Fitting a minibinder to the surface of SecA

A protein surface that mixes greasy side chains, charged groups and exposed backbone poses an awkward chemical problem. A binder has to displace water from it while giving the polar groups it covers something in return. The target here was such a surface on the preprotein translocase subunit SecA from Chloroflexi bacterium ADurb.Bin360, possibly a single domain of it. Every structure and outcome below was computed, and none was measured.

Target sequence: MNLYLVYFGEVDPELGDLETRFIQLLAPKNGVPVGKYAILESYCADPACDCRRVMLSVVEESRPTVNLASISYAFDADDPEPGPYLDTLNPQSQYAQGLLELVTQWVLSDSAYLARLERHYALTKQAAADPTHPAYAVLRESFTDDLDEYLESPLGTQARRAISRTKIGRNAPCPCGSGKKYKVCCGRGN

Starting minibinder, 65 residues: QSRFFFFSSEERERFRRRIRRLFRRAREDVERNPEVFLRVARENGEPVFNLSPDELAELRARLAR

The predicted pose of the binder on its target:
Amino acid sequence: MNLYLVYFGEVDPELGDLETRFIQLLAPKNGVPVGKYAILESYCADPACDCRRVMLSVVEESRPTVNLASISYAFDADDPEPGPYLDTLNPQSQYAQGLLELVTQWVLSDSAYLARLERHYALTKQAAADPTHPAYAVLRESFTDDLDEYLESPLGTQARRAISRTKIGRNAPCPCGSGKKYKVCCGRGN
Amino acid sequence: QSRFFFFSSEERERFRRRIRRLFRRAREDVERNPEVFLRVARENGEPVFNLSPDELAELRARLAR
């Protein structure tokens, strides 16, 4: 399935640098080792999707490209499953549950941070809908090229045949990893 | 990682550079303000958040009392 999530640092590199949240553990907690952890934000780049959701990816300073946890969370009070929860479509490290607990307790409890996430979500949707935005081409190509490239790969060939025969149901989980139904996420307007 | 699994070589390298810059910046902020960083950690009893320039200025003003 195609993933429509884009790292916020691709949308707005300056704000990504200034407004990314960190956790620094000076002692182990909840089974999570001492270390400095960045809480990265990814958003759906489909301008027609009203998911109002973030995927938080946690990385640690010594191995900054290794994803330790993928946490899904919705800003929408009407969302039936807002989370936060560990995303079921991504592998999770042995630390993922402990990180979910820390992020829930210390990060997602901060209303100013939640407002920040909502602003970044809106900026992502605006960039994806604005041909003059510096990130527009990357957002549009990632949305389209990821799907086309996957479907042409050996694994995507199998998925393409399965999709053709069984089609994604309107109530099926969205392939973007939001946890929303397809019809109200990336399938909206189809 | 489904997101990282689909990165092109160019996207992966750009992502790596951005993440390394994030951590370098966070380290530099701590090095510039070690007393503020340690105070926030002790006062909150919790992990330290990335402090924006405005947040750092506000914290410094509070600690100067």
């Amino acid at each position: 399935m195609n993933l429509y999530l884009v790292y916020f640092g691709e949308v707005d590199p300056e704000l990504g640098d200034l407004e990314t949240r960190f956790i620094q553990l000076l002692a182990p907690k909840n089974g999570v080792p001492v270390g400095k952890y960045a809480i990265l934000e990814s958003y759906c780049a489909d301008p027609a999707c009203d998911c109002r959701r973030v995927m938080l990816s946690v990385v640690e300073e010594s191995r900054p490209t290794v994803n330790l946890a993928s946490i899904s969370y919705a800003f929408d009070a009407d969302d039936p499953e807002p989370g936060p929860y560990l995303d079921t479509l991504n592998p999770q490290s042995q630390y993922a549950q402990g990180l979910l607990e820390l992020v829930t307790q210390w990060v997602l409890s901060d209303s100013a941070y939640l407002a920040r996430l909502e602003r970044h979500y809106a900026l992502t949707k605006q960039a994806a809908a604005d041909p003059t935005h510096p990130a527009y081409a990357v957002l549009r190509e990632s949305f389209t090229d990821d799907l086309d490239e996957y479907l042409e790969s050996p694994l995507g060939t199998q998925a393409r045949r399965a999709i053709s025969r069984t089609k994604i149901g309107r109530n099926a989980p969205c392939p973007c990893g939001s946890g929303k139904k397809y019809k109200v996420c990336c399938g909206r307007g189809n | 990682q489904s997101r990282f699994f689909f990165f092109s070589s160019e996207e992966r390298e750009r992502f790596r550079r951005r993440i390394r810059r994030l951590f370098r910046r966070a380290r530099e902020d701590v090095e510039r303000n070690p007393e503020v960083f340690l105070r926030v950690a002790r006062e909150n009893g919790e992990p330290v958040f990335n402090l924006s320039p405005d947040e750092l200025a506000e914290l410094r003003a509070r600690l100067a009392r």

The starting binder laid its first helix across the target's Y7, F22 and L40, and a short strand near the target's Q24 and W106. Each round edited the best design so far, called the parent, and was compared with it.

For R3L+F4A, in round 1, predicted binding was lower. In the binder's opening loop, R3 had grazed the target's Y7 and F4 had rested on the target's N67. The variant could not be placed reliably, so its contacts were unknown. Losing the aromatic ring may have mattered, but neither edit was tested alone.

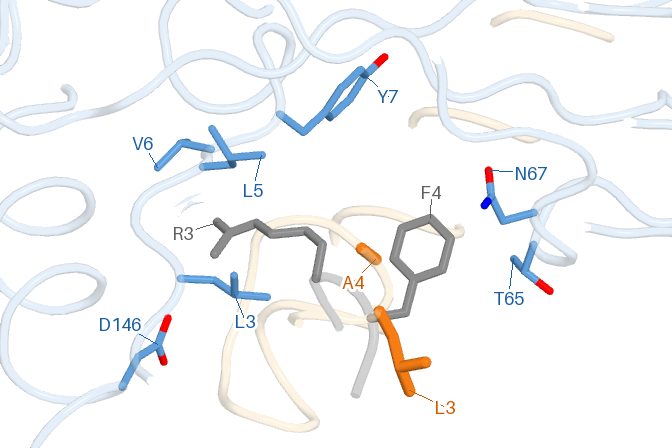
R3L+F4A laid onto the earlier design's pose, with old side chains gray, new ones orange and target residues, including Y7, T65 and N67, blue. The close-ups each come from a single predicted structure, whose polar contacts are dashed; the discussion ignores those that don't recur across predictions.

In round 2, E11G+E46D kept modelled binding about steady. Binder position 11 made no lasting contact either way. The strand's E46 had hydrogen-bonded to the target's W106, a contact the shorter aspartate lost as the pose shifted. That bond therefore seemed dispensable. The starting design remained the parent.

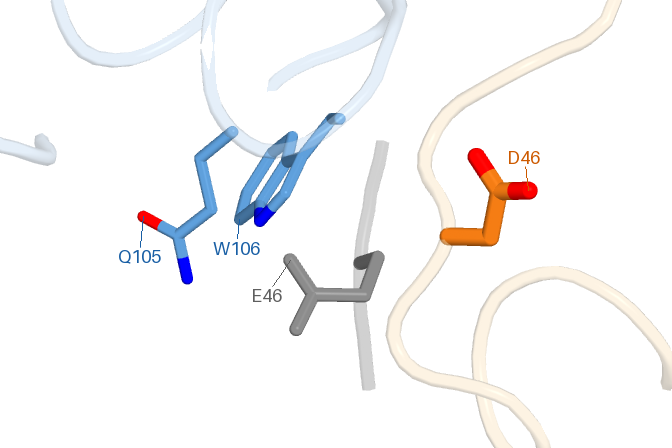
E46D beside the target's Q105 and W106.

With R3E+F7R in round 3, binding was expected to be far better. E3 hydrogen-bonded to the target's T65, where R3 had only brushed the target's Y7. Binder position 7, previously unengaged, now lightly touched the target's E141 and S142. The pose shifted, and the binder's S2 and F4 gained backbone hydrogen bonds to the target's N67 and T65. This pairing of backbones plausibly outweighed some packing lost elsewhere. Both edits were carried forward.

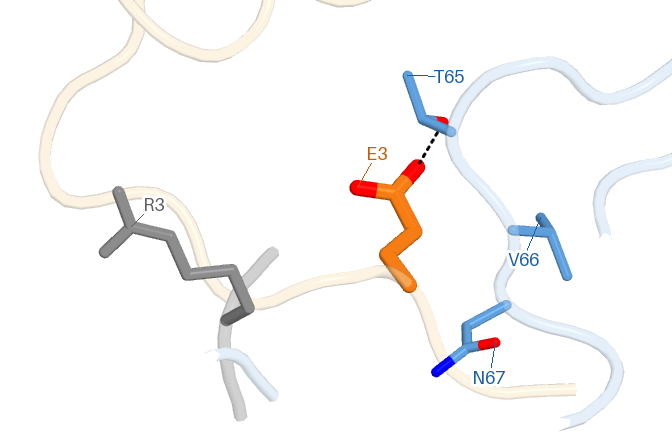
R3E near the target's T65, V66 and N67, with the old binder laid onto the new pose.

For F23N+P47A, in round 4, computed binding was much lower. The first helix's F23 had nestled among target residues including F22, Y37, A38 and V59. Asparagine still touched the target's F22 and hydrogen-bonded to its K36 and E61, probably a poor exchange for burying a ring. In the binder's strand, A47 also lost the backbone bond that P47 had made with the target's Q24.

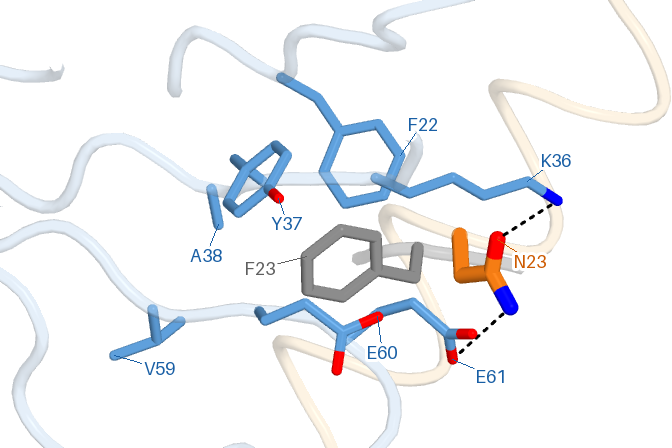
F23N among the target's F22, K36, A38, V59 and E61.

In round 5, L22S+F23V sharply lowered predicted binding. The binder's L22 had lain against the target's D17, T20 and F22, next to the patch covered by binder F23. No dependable pose emerged for the variant. A small polar serine and a short valine presumably left too little nonpolar surface on this face of the helix.

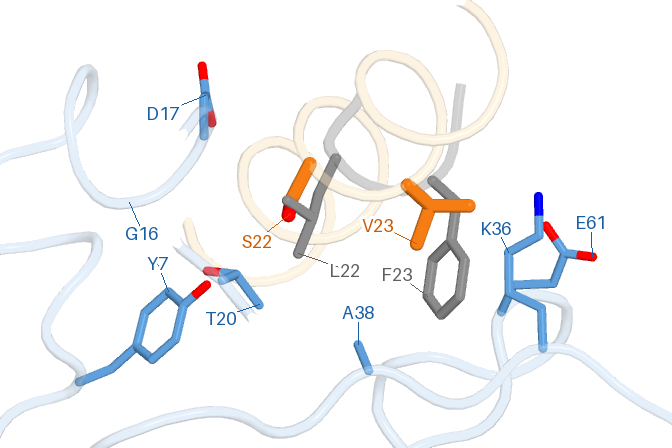
L22S+F23V with the target's D17, T20, K36, A38 and E61.

With F6L+R14Y in round 6, binding was expected to be far poorer. The binder's loop residue F6 had leaned on the target's T65, and its helix residue R14 had formed a salt bridge with the target's E10. Leucine offers less flat surface and tyrosine has no positive charge, so either could have hurt, but the variant's placement was too uncertain to tell.

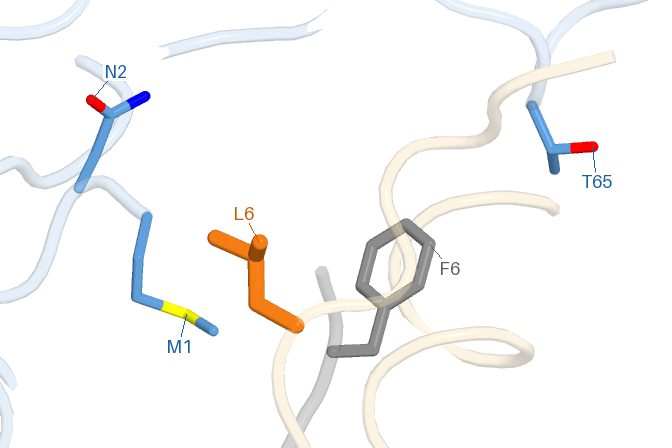
F6L near the target's M1, N2 and T65.

For F15M+R25L, both in the first helix, modelled binding in round 7 was lower. F15 had spanned the target's Y7, L40 and T65. Methionine kept Y7 but traded the others for the target's M1 and E10, and the binder's I19 lost Y7. L25 sat more fully against the target's D17 than arginine had, apparently without making up the difference.

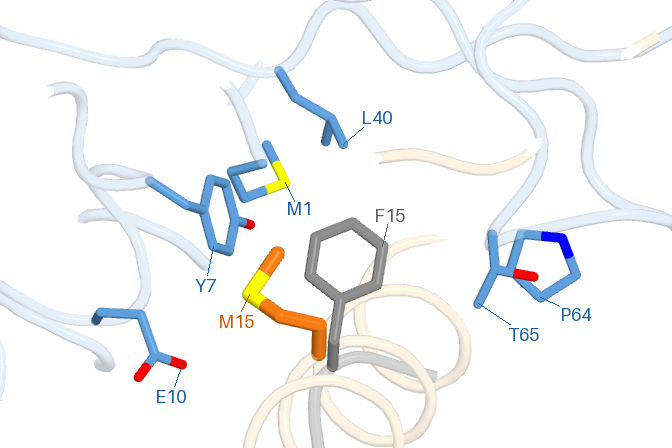
F15M among the target's M1, Y7, E10, L40 and T65.

In round 8, Q1M+R20Q left predicted binding roughly unchanged. At the binder's tip, a hydrogen bond to the target's R63 gave way to methionine packing against its R63, V66, L68, S93 and Y95. Binder position 20 touched the target's P64 either way. Extra contacts may be worth little at a mobile chain end, and neither edit was kept.

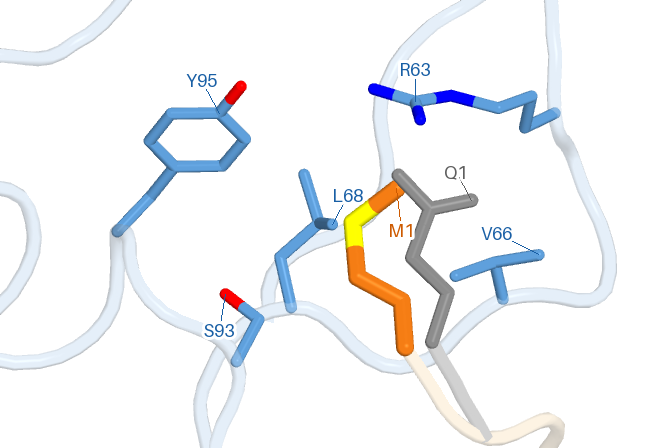
Q1M with the target's R63, V66, L68, S93 and Y95.

With F5L+F15L in round 9, binding was expected to be much poorer. Binder position 5 made only glancing contacts before and after. L15 touched the target's Y7 and E10 but, like methionine, let go of its L40 and T65. The binder's E3 and F4 also lost their hydrogen bonds to T65, suggesting that the F15 ring helped seat the opening loop.

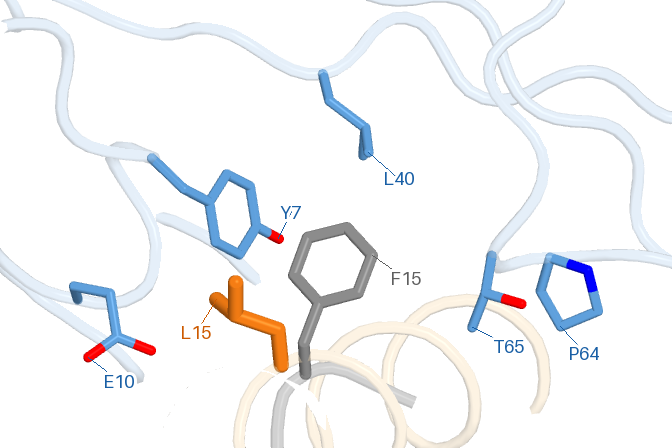
F15L among the target's Y7, E10, L40 and T65.

For R18L+E46P, in round 10, computed binding was about level. The helix's R18 had touched the target's G9 and formed a salt bridge with its E10, whereas leucine simply rested against E10. In the strand, proline kept contact with the target's W106 and swapped its K29 for I23 and L25. A loss and a gain may have cancelled, and the parent stayed.

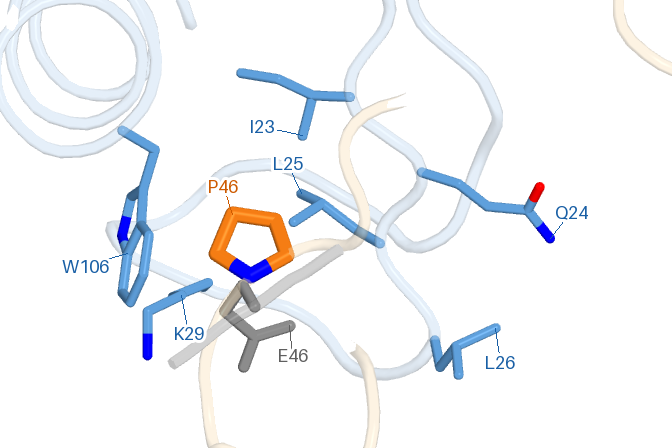
E46P near the target's I23, L25, K29 and W106.

In round 11, E46Y+F49T raised predicted binding. Y46 settled against the target's L26, where glutamate had touched its K29 and W106. F49 had only skimmed the target around F22, and T49 made no lasting contact. Tyrosine's ring may suit a leucine neighbour, though these modest changes in the strand did not fully explain the gain. Both edits joined the parent.

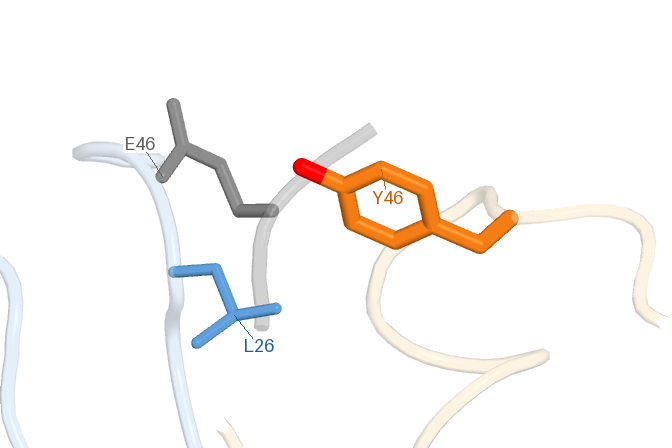
E46Y beside the target's L26, with the old binder laid onto the new pose.

With R27D+E58R in round 12, binding was expected to be poorer. The first helix's R27 had paired with the target's E61 while sitting near its positive K36. Aspartate reversed this, pairing with K36 and facing the negative E61. In the binder's third helix, position 58 went from no stable contact to grazing the target's A112. With attraction and repulsion present either way, the contacts left the loss unexplained.

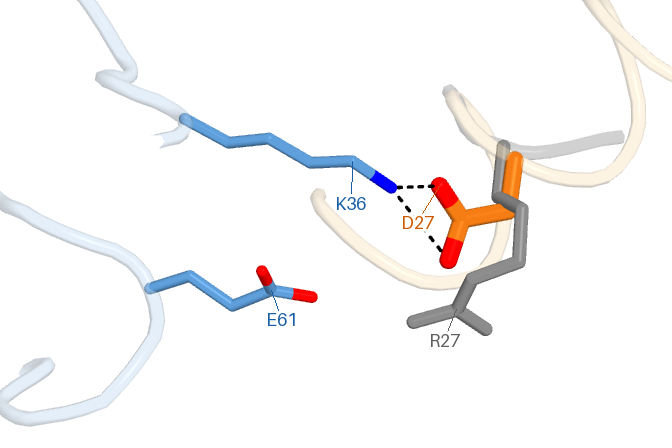
R27D with the target's K36 and E61.

For R7S+R39F, in round 13, modelled binding was lower. The loop's R7 had brushed the target's M1, L3 and S142, and the second helix's R39 had sat near the target's like-charged R21. Neither replacement held a contact. Removing positive charge may have weakened attraction to this acidic target, though the direct contacts offered little explanation.

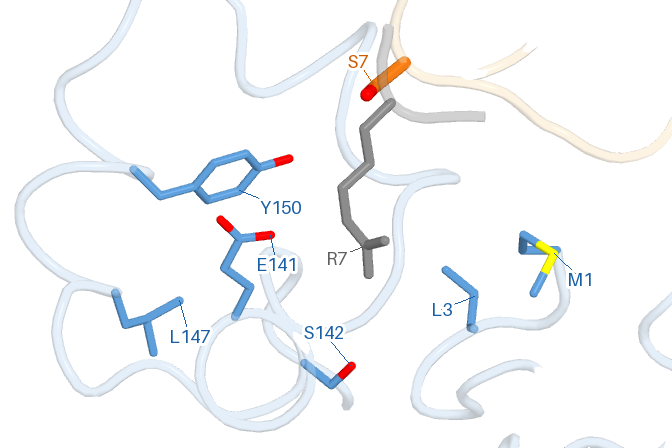
R7S near the target's M1, L3, E141 and S142.

In round 14, F4P+A26V greatly lowered predicted binding. The binder's F4 had packed among target residues including S57, V59 and V66, with a backbone bond to T65, while binder A26 had met the target's F22. The variant had no trustworthy pose. Proline removes both the aromatic ring and the backbone NH, and branched valine is less comfortable in a helix, so either could have been responsible.

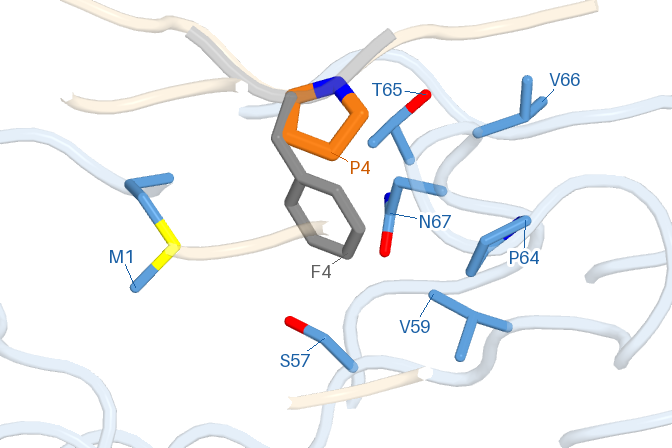
F4P among the target's S57, V59, T65, V66 and N67.

With F15W+A26L in round 15, binding was expected to be poorer. Tryptophan kept the contacts with the target's Y7, L40 and T65 and added a hydrogen bond to the backbone of its P64. Binder L26 still met the target's F22. But the pose shifted, and the binder's R14, I19 and F23 lost the target's E10, Y7 and V59, respectively. The larger side chains may have nudged the helix out of place.

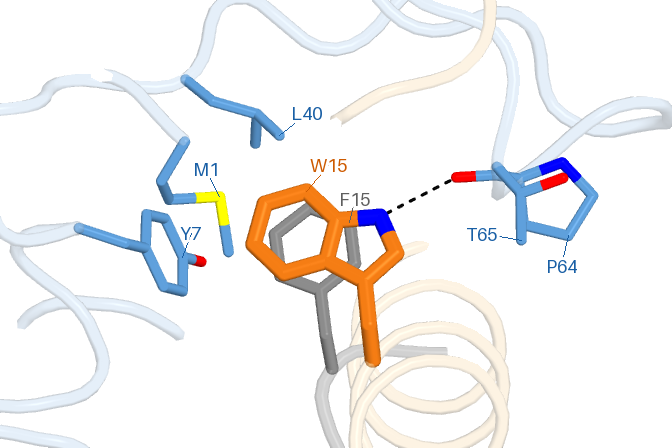
F15W among the target's Y7, L40, P64 and T65.

For L22M+A64E, in round 16, computed binding was lower. Binder M22 kept the target's T20 and F22 but exchanged its D17 for L40. Near the binder's end, A64 had just reached the target's K36, and glutamate found no stable partner. Methionine's flexibility may have carried a cost, but the contacts gave no clear cause.

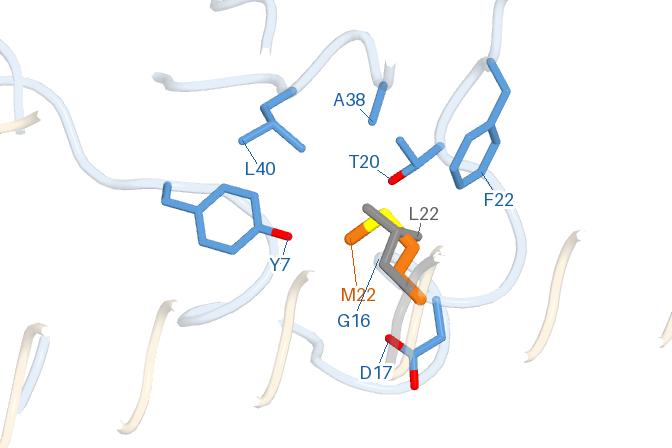
L22M with the target's D17, T20, F22 and L40.

In round 17, F5P+P47L raised predicted binding. In the opening loop, proline gave up F5's backbone bond to the target's M1 and its packing against the target's L3. In the strand, P47 had no stable contact in this parent, whereas L47 lay against the target's Q24 and bonded to its backbone. The binder's G45 also gained a backbone bond to the target's L26. Leucine suits a strand better than proline does, which may have improved the pairing. Both edits were kept.

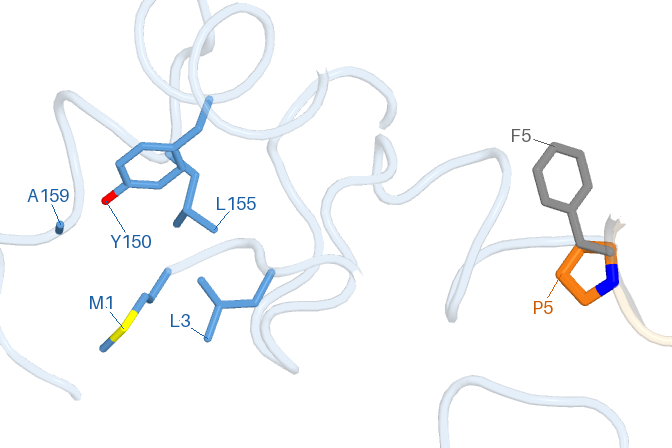
F5P near the target's M1, L3 and Y150.

With A26L+R27D in round 18, binding was expected to be poorer. Binder L26 kept alanine's contact with the target's F22 and also reached its K36. R27 had only grazed the target's K36 and E61, while aspartate again paired with the lysine and sat near the glutamate. Crowding or charge repulsion could have accounted for the loss.

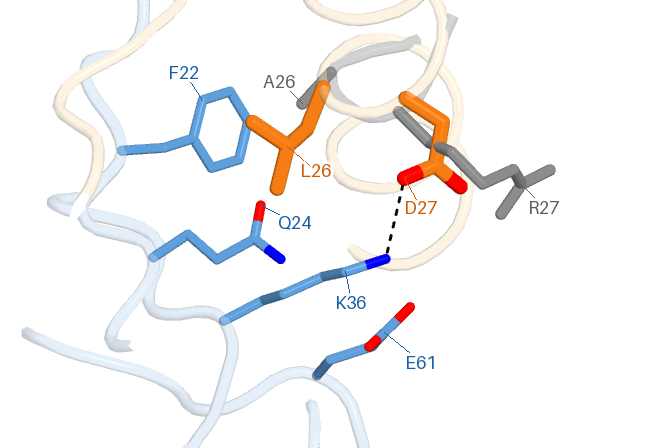
A26L+R27D with the target's F22, Q24, K36 and E61.

The best design overall came from round 17. It carried R3E+F5P+F7R+E46Y+P47L+F49T and was predicted to bind far better than the start.

Final sequence: QSEFPFRSSEERERFRRRIRRLFRRAREDVERNPEVFLRVARENGYLVTNLSPDELAELRARLAR

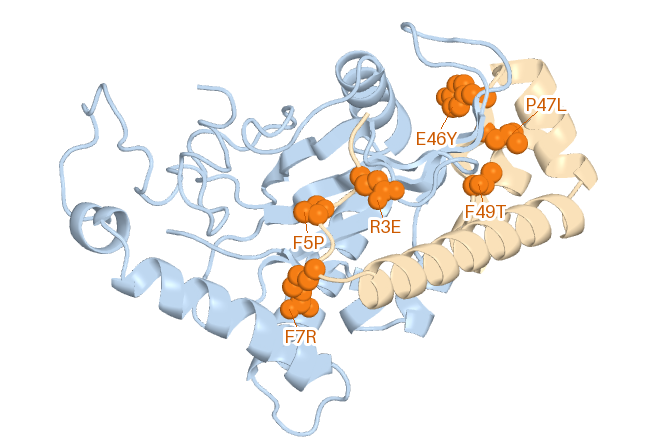
The whole final complex, with the target pale blue, the binder pale orange and side chains that differ from the start as orange spheres.

In this confidently modelled complex, the binder's opening loop, first helix and strand carried most of the interface. Because edits always came in pairs, the preferences at single positions remain inferences.

In the loop, the predictions favored backbone pairing with the target's T65 and N67, supported by a hydrogen-bonding glutamate at binder position 3 and phenylalanines at 4 and 6. Arginine at 7 ended up in a salt bridge with the target's E141. Around the strand, they favored tyrosine at 46, which finally hydrogen-bonded to the target's W106, and strand-friendly leucine and threonine at 47 and 49. The backbones of binder G45, L47 and T49 paired with those of target L26, Q24 and F22.

On the helix, the predictions favored a closely fitted nonpolar face of F15, I19, L22, F23 and a small A26 over the target's Y7, L40 and F22, flanked by arginines facing its E10 and D17. They disfavored designs that shrank binder F4 or F23, made 22 or 23 polar, replaced F15 with something smaller or larger, enlarged A26, or put an acid at 27. Overall, the models preferred a snug helix with paired backbone on either side, and extra side-chain contacts alone were no guarantee of a gain.